Side-chain swaps in a minibinder for a Bacillales DNA ligase

The target is an ATP-dependent DNA ligase from Bacillales, or possibly one domain of it. Enzymes of this family seal breaks in the DNA backbone.

Target sequence: MGQLQNLLPKEPMAPISTDQITTGEDWGYQLKWDGVRILAGLDQNRVSLYSRKLLDKTSLYPEVVQALSVLQDRRLLLDGEVVYFHPELGRPVFQKVLQRERSRTVSTSAPLFTYVLFDILVDGDEDLRKLPYLERHHRLKETVSDIPGLLTADLFLEGEPLWDWAEQRGWEGIVMKRLSSPYREGKKHRDWYKKKIAVNMAASAVAMIIREGRVASLVIADDDGNYIGRASLGLNEQTKKKLLQYAESHRADAIWRTLHTDLKKEQLAWLNQPLSVQVTFLEWSQDGMMRHPKLVSIEGV

Starting binder, 74 residues: SKKEKKELKKILKYKIDKYKKELIVLKKKIDELEKADSSDDNKKKLLFYENEYQRTPFKNFVAEVPYYFVPFFV

Folding the sequences together gives this model.
């Protein structure tokens, strides 16, 4: 077996979106952990972390490296999700991981992240990818047991009860895996599926996009003031007229020194008093943007 | 088996109750240290208990989900 980094999947296995929960005895179910995909290589008493695009992330997650260090005399290739588990909400919060991804340094007072493992691809000289998922998961569970900062994602027998639980608690969704399946790169398989719960959150409209003298869409920021996208779905013509009047009476200077490329060619009407909004969207993009956002409600409109 | 599932639930129930008690203790220690002077010793203790307080709900969560649903492996 060659150098471990030559064994990294170039396109890590990814679940295919579906609206259906699979049925049958050859299926297992897991919570979908909302964070960033990280592959961990342990070789020659070293721990290395790689993104789904194979960028070196080792220095960005020192608490994950520390947690894995109890295994660093092993030769392992692990697949998982680095998450921030919010202690009061009782669920992962993706924006905290994105903040870490954007940070230049990691302070000693920074929140601690957990590495949630769901697959093992290499153990010693064995390439495990041709083994059934159930066997890979069993090997993973035996390898990573009771280590602080690590979790092996439990694999459950029943999808519907797990989905109902996830929905009630605001989780991202579930992942459904064919237990007999090998590890296959990318999405060219019929073995891993995901069913997602649409994200619903409060946010702020900090500006309006104006086209031909009309409100085209709202510029949305999160509670930390970060740009998370622009939304037009959910605006009717009467609402757009009210919003135009609001923008004319609440003019302000831009709040961001550098505009996201998404906004650079738009006419922006910045608001001196941002509007509270409720948005729903399918998922977060890798860049921290809302995919397919819809405005559910707008303060005062 | 039913016997194995019943024994698993008993173990998980014990862990859940343990972590709930630990949260209470950690919160009291944090509150006491926040009222204490700002010595270097007290700052280090506060950071330790705050980190434990952040991780304890996660440990409880890890025990709760399999308490309600049957996993393939424990």

The site is largely hydrophobic. Target strand residues L31, F85, T114 and L151 join loop residues W33 and W171, with P87 and L112 at one edge. The surface continues over the helix carrying P161, L162 and W165 and the loop from D154 to E158, out to the helix carrying L134 and H138. The binder meets it mainly with its second helix and a short C-terminal tail.

All structures and binding outcomes here are computational estimates, and none has been measured. Each trial ranks a variant against the baseline, the best design up to that point, and its swaps carry forward only if it becomes the new baseline.

Trial 1 makes F69T and V70I, late in the second helix, and is predicted to bind worse. In the baseline, binder F69 rests against target F156, P161, L162 and W165, while binder V70 shares a backbone hydrogen bond with target L157. The variant cannot be placed reliably. Losing the ring from that hydrophobic patch is a plausible cause, though the two swaps are not separated.

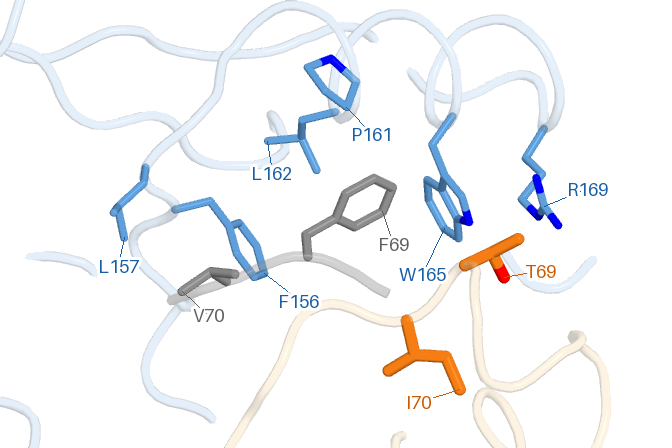
F69T and V70I overlaid on the baseline pose near target F156, L157 and W165, with old side chains gray, new ones orange and target residues blue. Throughout, dashed lines are the polar contacts of just the one model drawn; the text counts only contacts that most of the models share.

Trial 2, P71R with F72M, leaves predicted binding about the same. Binder P71 originally touches target F156, and binder F72 lies against target L134, L155, F156, L157 and L179. No dependable pose emerges for the variant, so contacts do not explain the tolerance.

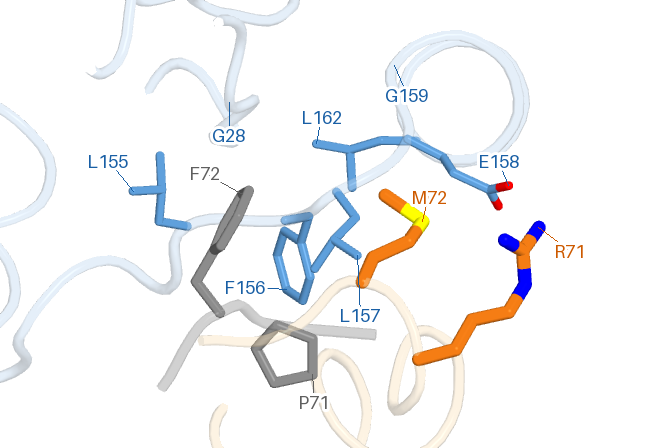
P71R and F72M overlaid on the baseline pose beside target L155, F156 and L157.

Trial 3 pairs F58I with F69D and is predicted to bind worse. Binder F58, in the second helix, sits among target W33, F85, T114 and L151. The new arrangement is uncertain, but aspartate at binder position 69 would bring a charge into a nonpolar patch, which is likely to be costly.

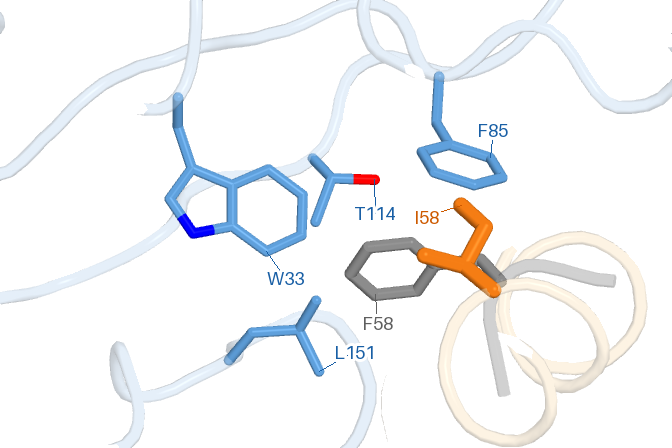
F58I among target W33, F85, T114 and L151.

With V62N and F72W, trial 4 is also predicted to bind worse. Binder V62 normally contacts target L151, a poor partner for a polar amide, and tryptophan needs more room beside the target's L155 to L157 stretch. Either could matter, but there is no trustworthy pose to check.

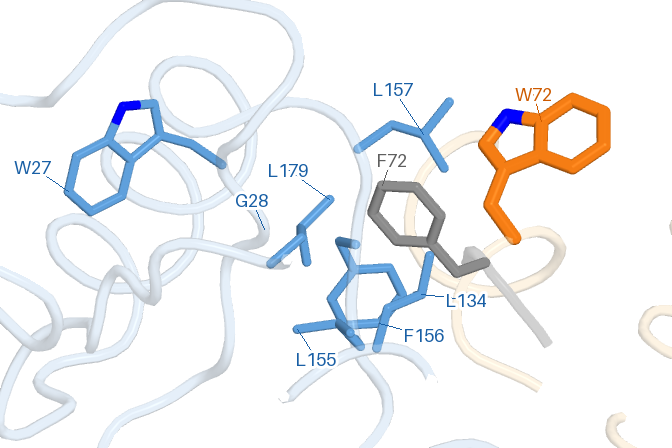
F72W overlaid on the baseline pose near target L134, L155, F156 and L157.

Trial 5 introduces F61Y and F73M, and the prediction is worse binding. Binder F61 is surrounded by target L31, W33, F85, W165 and W171, while the tail's F73 reaches target L134, H138 and K141. The variant's placement is unresolved. An added hydroxyl may be hard to fit among those rings, although the tail swap could contribute.

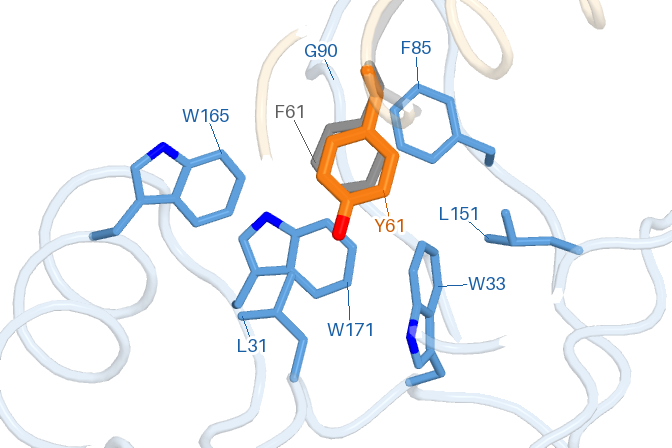
F61Y with target L31, W33, F85, W165 and W171.

In trial 6, F58W and V74L give a design predicted to bind worse. Binder V74 only grazes target K141, whereas binder F58 is well inside the interface. Crowding of target W33 and F85 by the larger ring is a reasonable guess in the absence of a reliable pose.

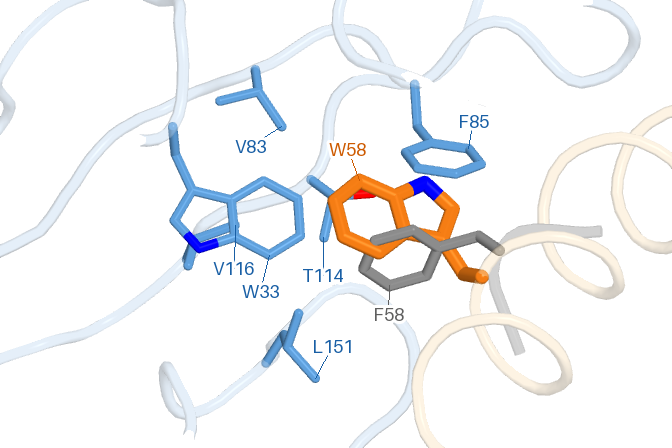
F58W beside target W33, F85, T114 and L151.

Trial 7 changes the tail with F73L and V74Y and is predicted to bind about as well as the baseline. Binder L73 makes no lasting contact, but binder Y74 takes over target L134, H138 and K141 and hydrogen bonds to target H137. Binder V65 also loses touch with target L31. One aromatic residue seems to stand in for another, with no net gain.

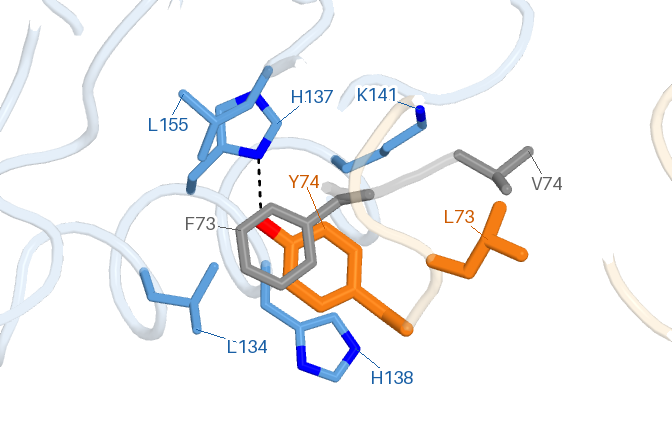
F73L and V74Y near target L134, H137, H138 and K141, with the old binder overlaid on the new pose.

Trial 8, carrying F61R and V70W, is predicted to bind worse. Arginine would put a long, charged chain among target W33, F85, W165 and W171, and tryptophan would add bulk beside target L157. Both explanations are inferences, since the variant has no well-defined pose.

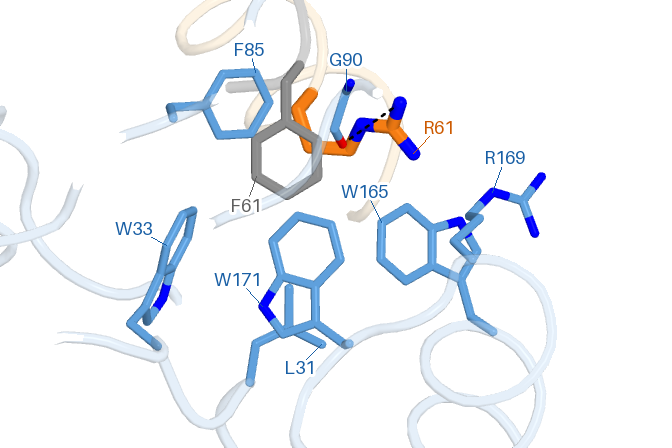
F61R among target W33, F85, W165 and W171.

Trial 9 combines F72Y and F73L, is predicted to bind better, and becomes the baseline. The binder's end shifts along the target loop. Binder Y72 leaves target L134 to lie against F156, E158 and P161, and its backbone hydrogen bond moves from target L155 to L157, replacing the one from binder V70. Binder L73 now meets target D154 and F156, and binder V74 bonds to the backbone of target L155 while contacting L155 and L157. This new register may outweigh the lost contacts of binder P71 with target F156 and binder V65 with target L31. Neither swap can be credited alone.

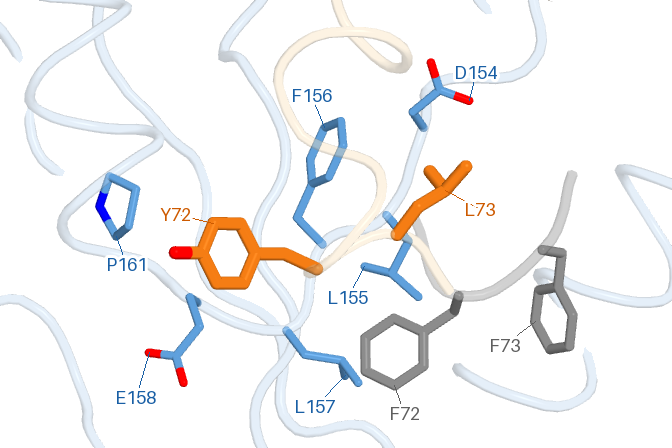
F72Y and F73L along target D154 to E158 and P161, with the old binder overlaid on the new pose.

Trial 10 makes R55W and F58H in the second helix and is predicted to bind worse. Binder R55 had lain against target L112, and histidine brings a more polar ring to the hydrophobic surroundings of binder F58. With no reliable model of the complex, the cause stays open.

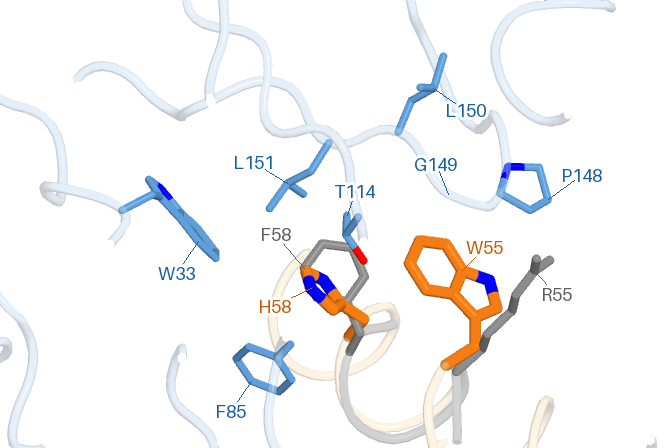
R55W and F58H near target W33, F85, T114 and G149.

Worse binding is also predicted for trial 11, R55Y with F58N. Again the variant cannot be positioned with confidence. Asparagine would probably give up water near target F85 and L151 without finding good hydrogen bonds in return.

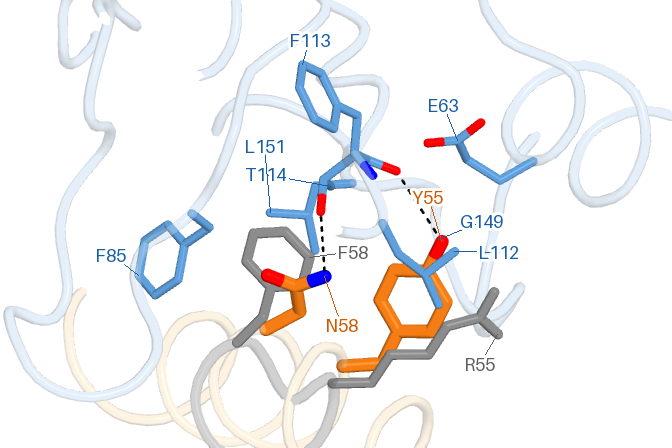
R55Y and F58N near target F85, L112, T114 and L151.

Trial 12 makes F58A and P66A and is predicted to bind far better, so both swaps enter the baseline. Binder A58 keeps only target F85 from the old ring's contacts, and binder A66 brushes target D154 and F156 just as proline did. Elsewhere, binder R55, P57 and F61 gain contacts with target G149, F85 and L31, respectively. A small residue at 58 may let the helix settle, and replacing proline restores a backbone NH that could steady it. The trial does not separate these effects.

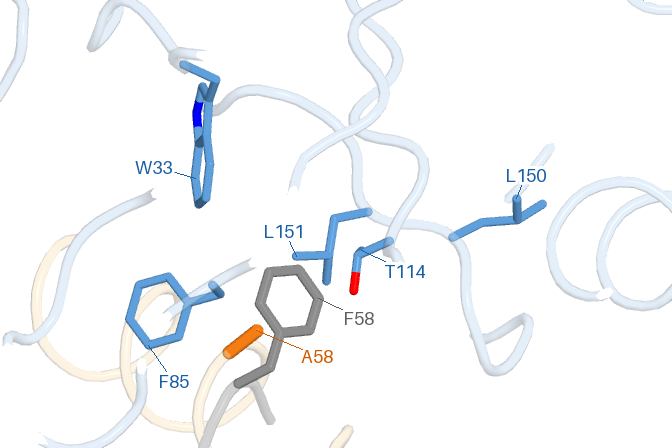
F58A with target W33, F85, T114 and L151.

Trial 13, L73E with V74A, is predicted to bind worse. Binder E73 moves to target L134, H137 and H138, hydrogen bonding to H137 and the backbone of H138. Binder A74 loses its hold on target L155 and L157, and binder Y72 slips back to bond with target L155, leaving E158 and P161. The new hydrogen bonds apparently do not repay the lost register.

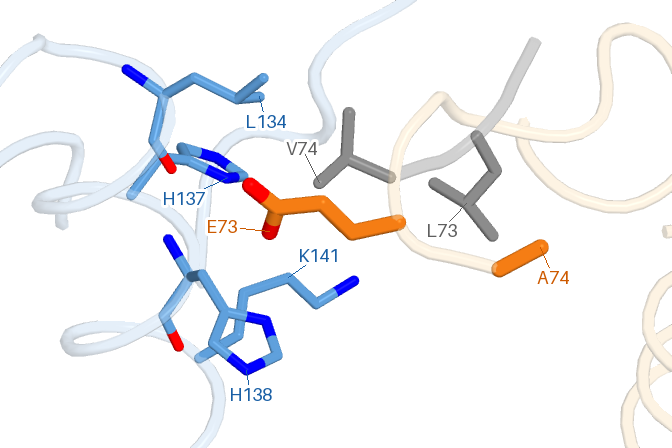
L73E and V74A near target L134, H137 and H138, with the old binder overlaid on the new pose.

N51H and Y72E, in trial 14, yield a variant predicted to bind worse. Binder H51, in the second helix, contacts target L112 as asparagine did. Binder E72 keeps the backbone bond to target L157 but loses the ring's contacts with F156 and P161 and sits close to target E158. Charge repulsion and lost packing are the likely costs.

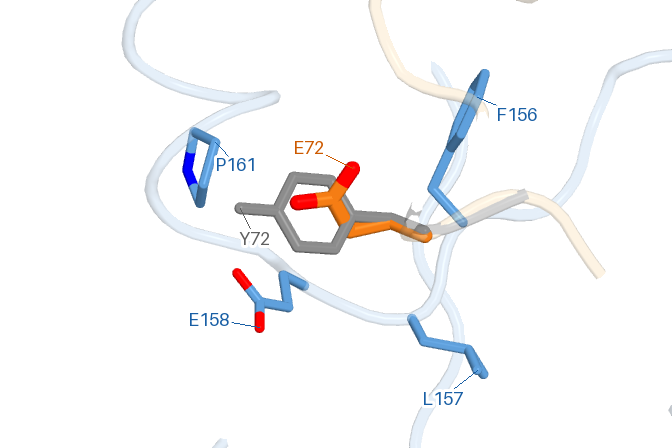
Y72E beside target F156, L157, E158 and P161.

Trial 15 pairs F61T with Y68L and is predicted to bind better, making it the baseline. Binder T61 still touches target F85, W165 and W171 but gives up L31 and W33, and binder V65 picks up target L31. Farther along the helix, binder L68 only skims target W165, which tyrosine had lain against. The contacts do not readily explain the gain, though less bulk may ease the fit.

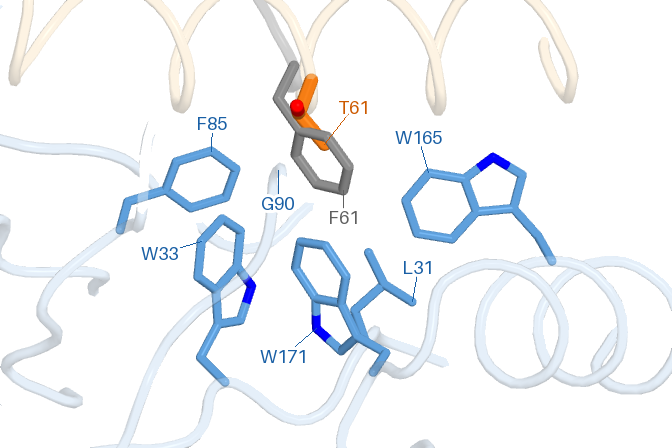
F61T among target L31, W33, F85, W165 and W171.

In trial 16, P57A and L68K produce a design predicted to bind better, and both are kept. Binder A57 retains proline's contacts with target F85 and P87, while binder K68 lies more fully against target W165. Binder L47 and Q54 gain contacts with target S109 and P87, respectively, and binder N51 hydrogen bonds to the backbone of target L112. Alanine favors a helix and lysine's long chain suits a tryptophan face, so either swap may contribute.

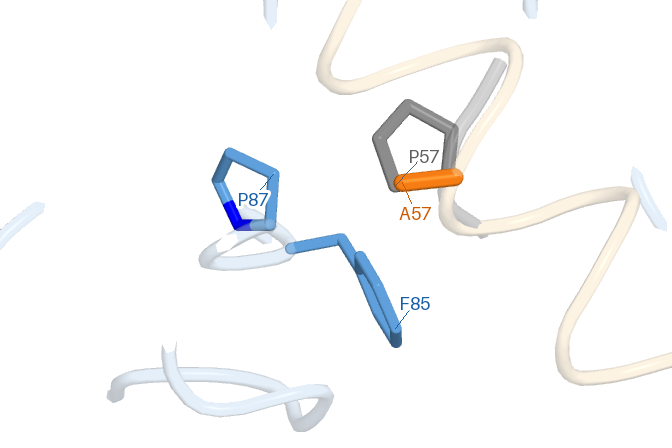
P57A next to target F85 and P87.

Trial 17 makes K27Y and R55Y, with essentially no change in predicted binding, and the baseline stays. In the binder's first helix, Y27 loses lysine's salt bridge to target E88 and finds no stable partner. Binder Y55 trades target L112 for T114, P148, G149 and L151, and hydrogen bonds to the target backbone at I147, G149 and L150. The gain and loss may cancel.

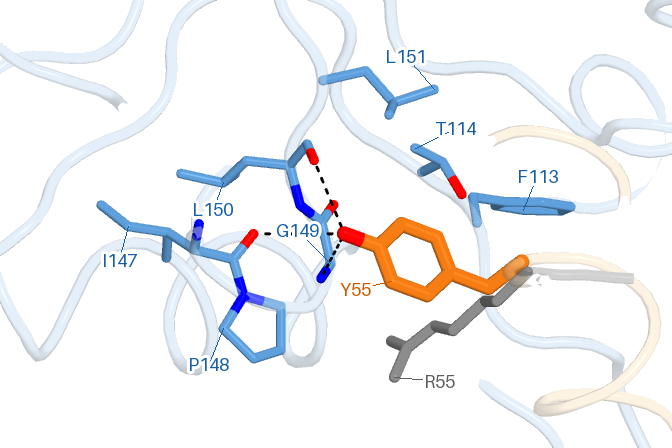
R55Y near target T114 and I147 to L151.

The best design overall comes from trial 16 and is predicted to bind far better than the start, with a confidently modelled interface. It carries P57A, F58A, F61T, P66A, Y68K, F72Y and F73L.

Final binder: SKKEKKELKKILKYKIDKYKKELIVLKKKIDELEKADSSDDNKKKLLFYENEYQRTAAKNTVAEVAYKFVPYLV

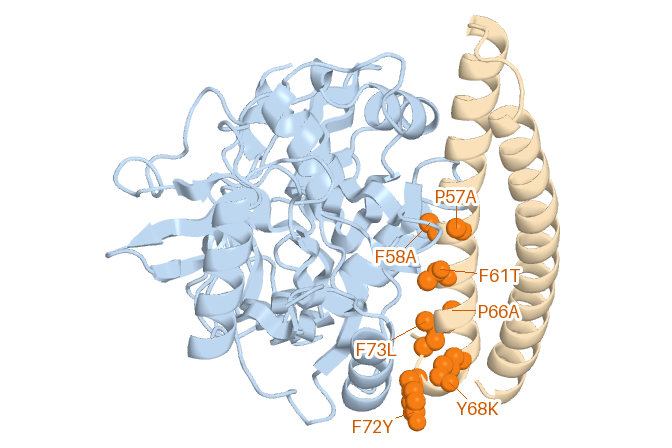
The whole final complex, with the target pale blue, the binder pale orange and side chains that differ from the start as orange spheres.

For this target, the predictions favor a helix with compact side chains facing target F85: alanine at binder 57 and 58 and threonine at 61, with alanine also replacing proline at 66. Binder V62, V65 and F69 cover the hydrophobic surface from target W33 to F156 and W165, and binder K68 lies against W165. At one edge, binder N51 and Q54 hydrogen bond to the backbone of target L112, while binder K27 and Y53 engage target E88. At the other, the favored ending is Y72, L73 and V74, pairing with the target backbone at L157 and L155.

The predictions argue against small polar or acidic replacements for binder F69, glutamate at 72 or 73, and anything larger than phenylalanine at 58 or 61. Shrinking position 58 is no guarantee, since variants with isoleucine, histidine or asparagine there also rank lower. Every trial changes two residues, so these preferences are best supported in the combinations described.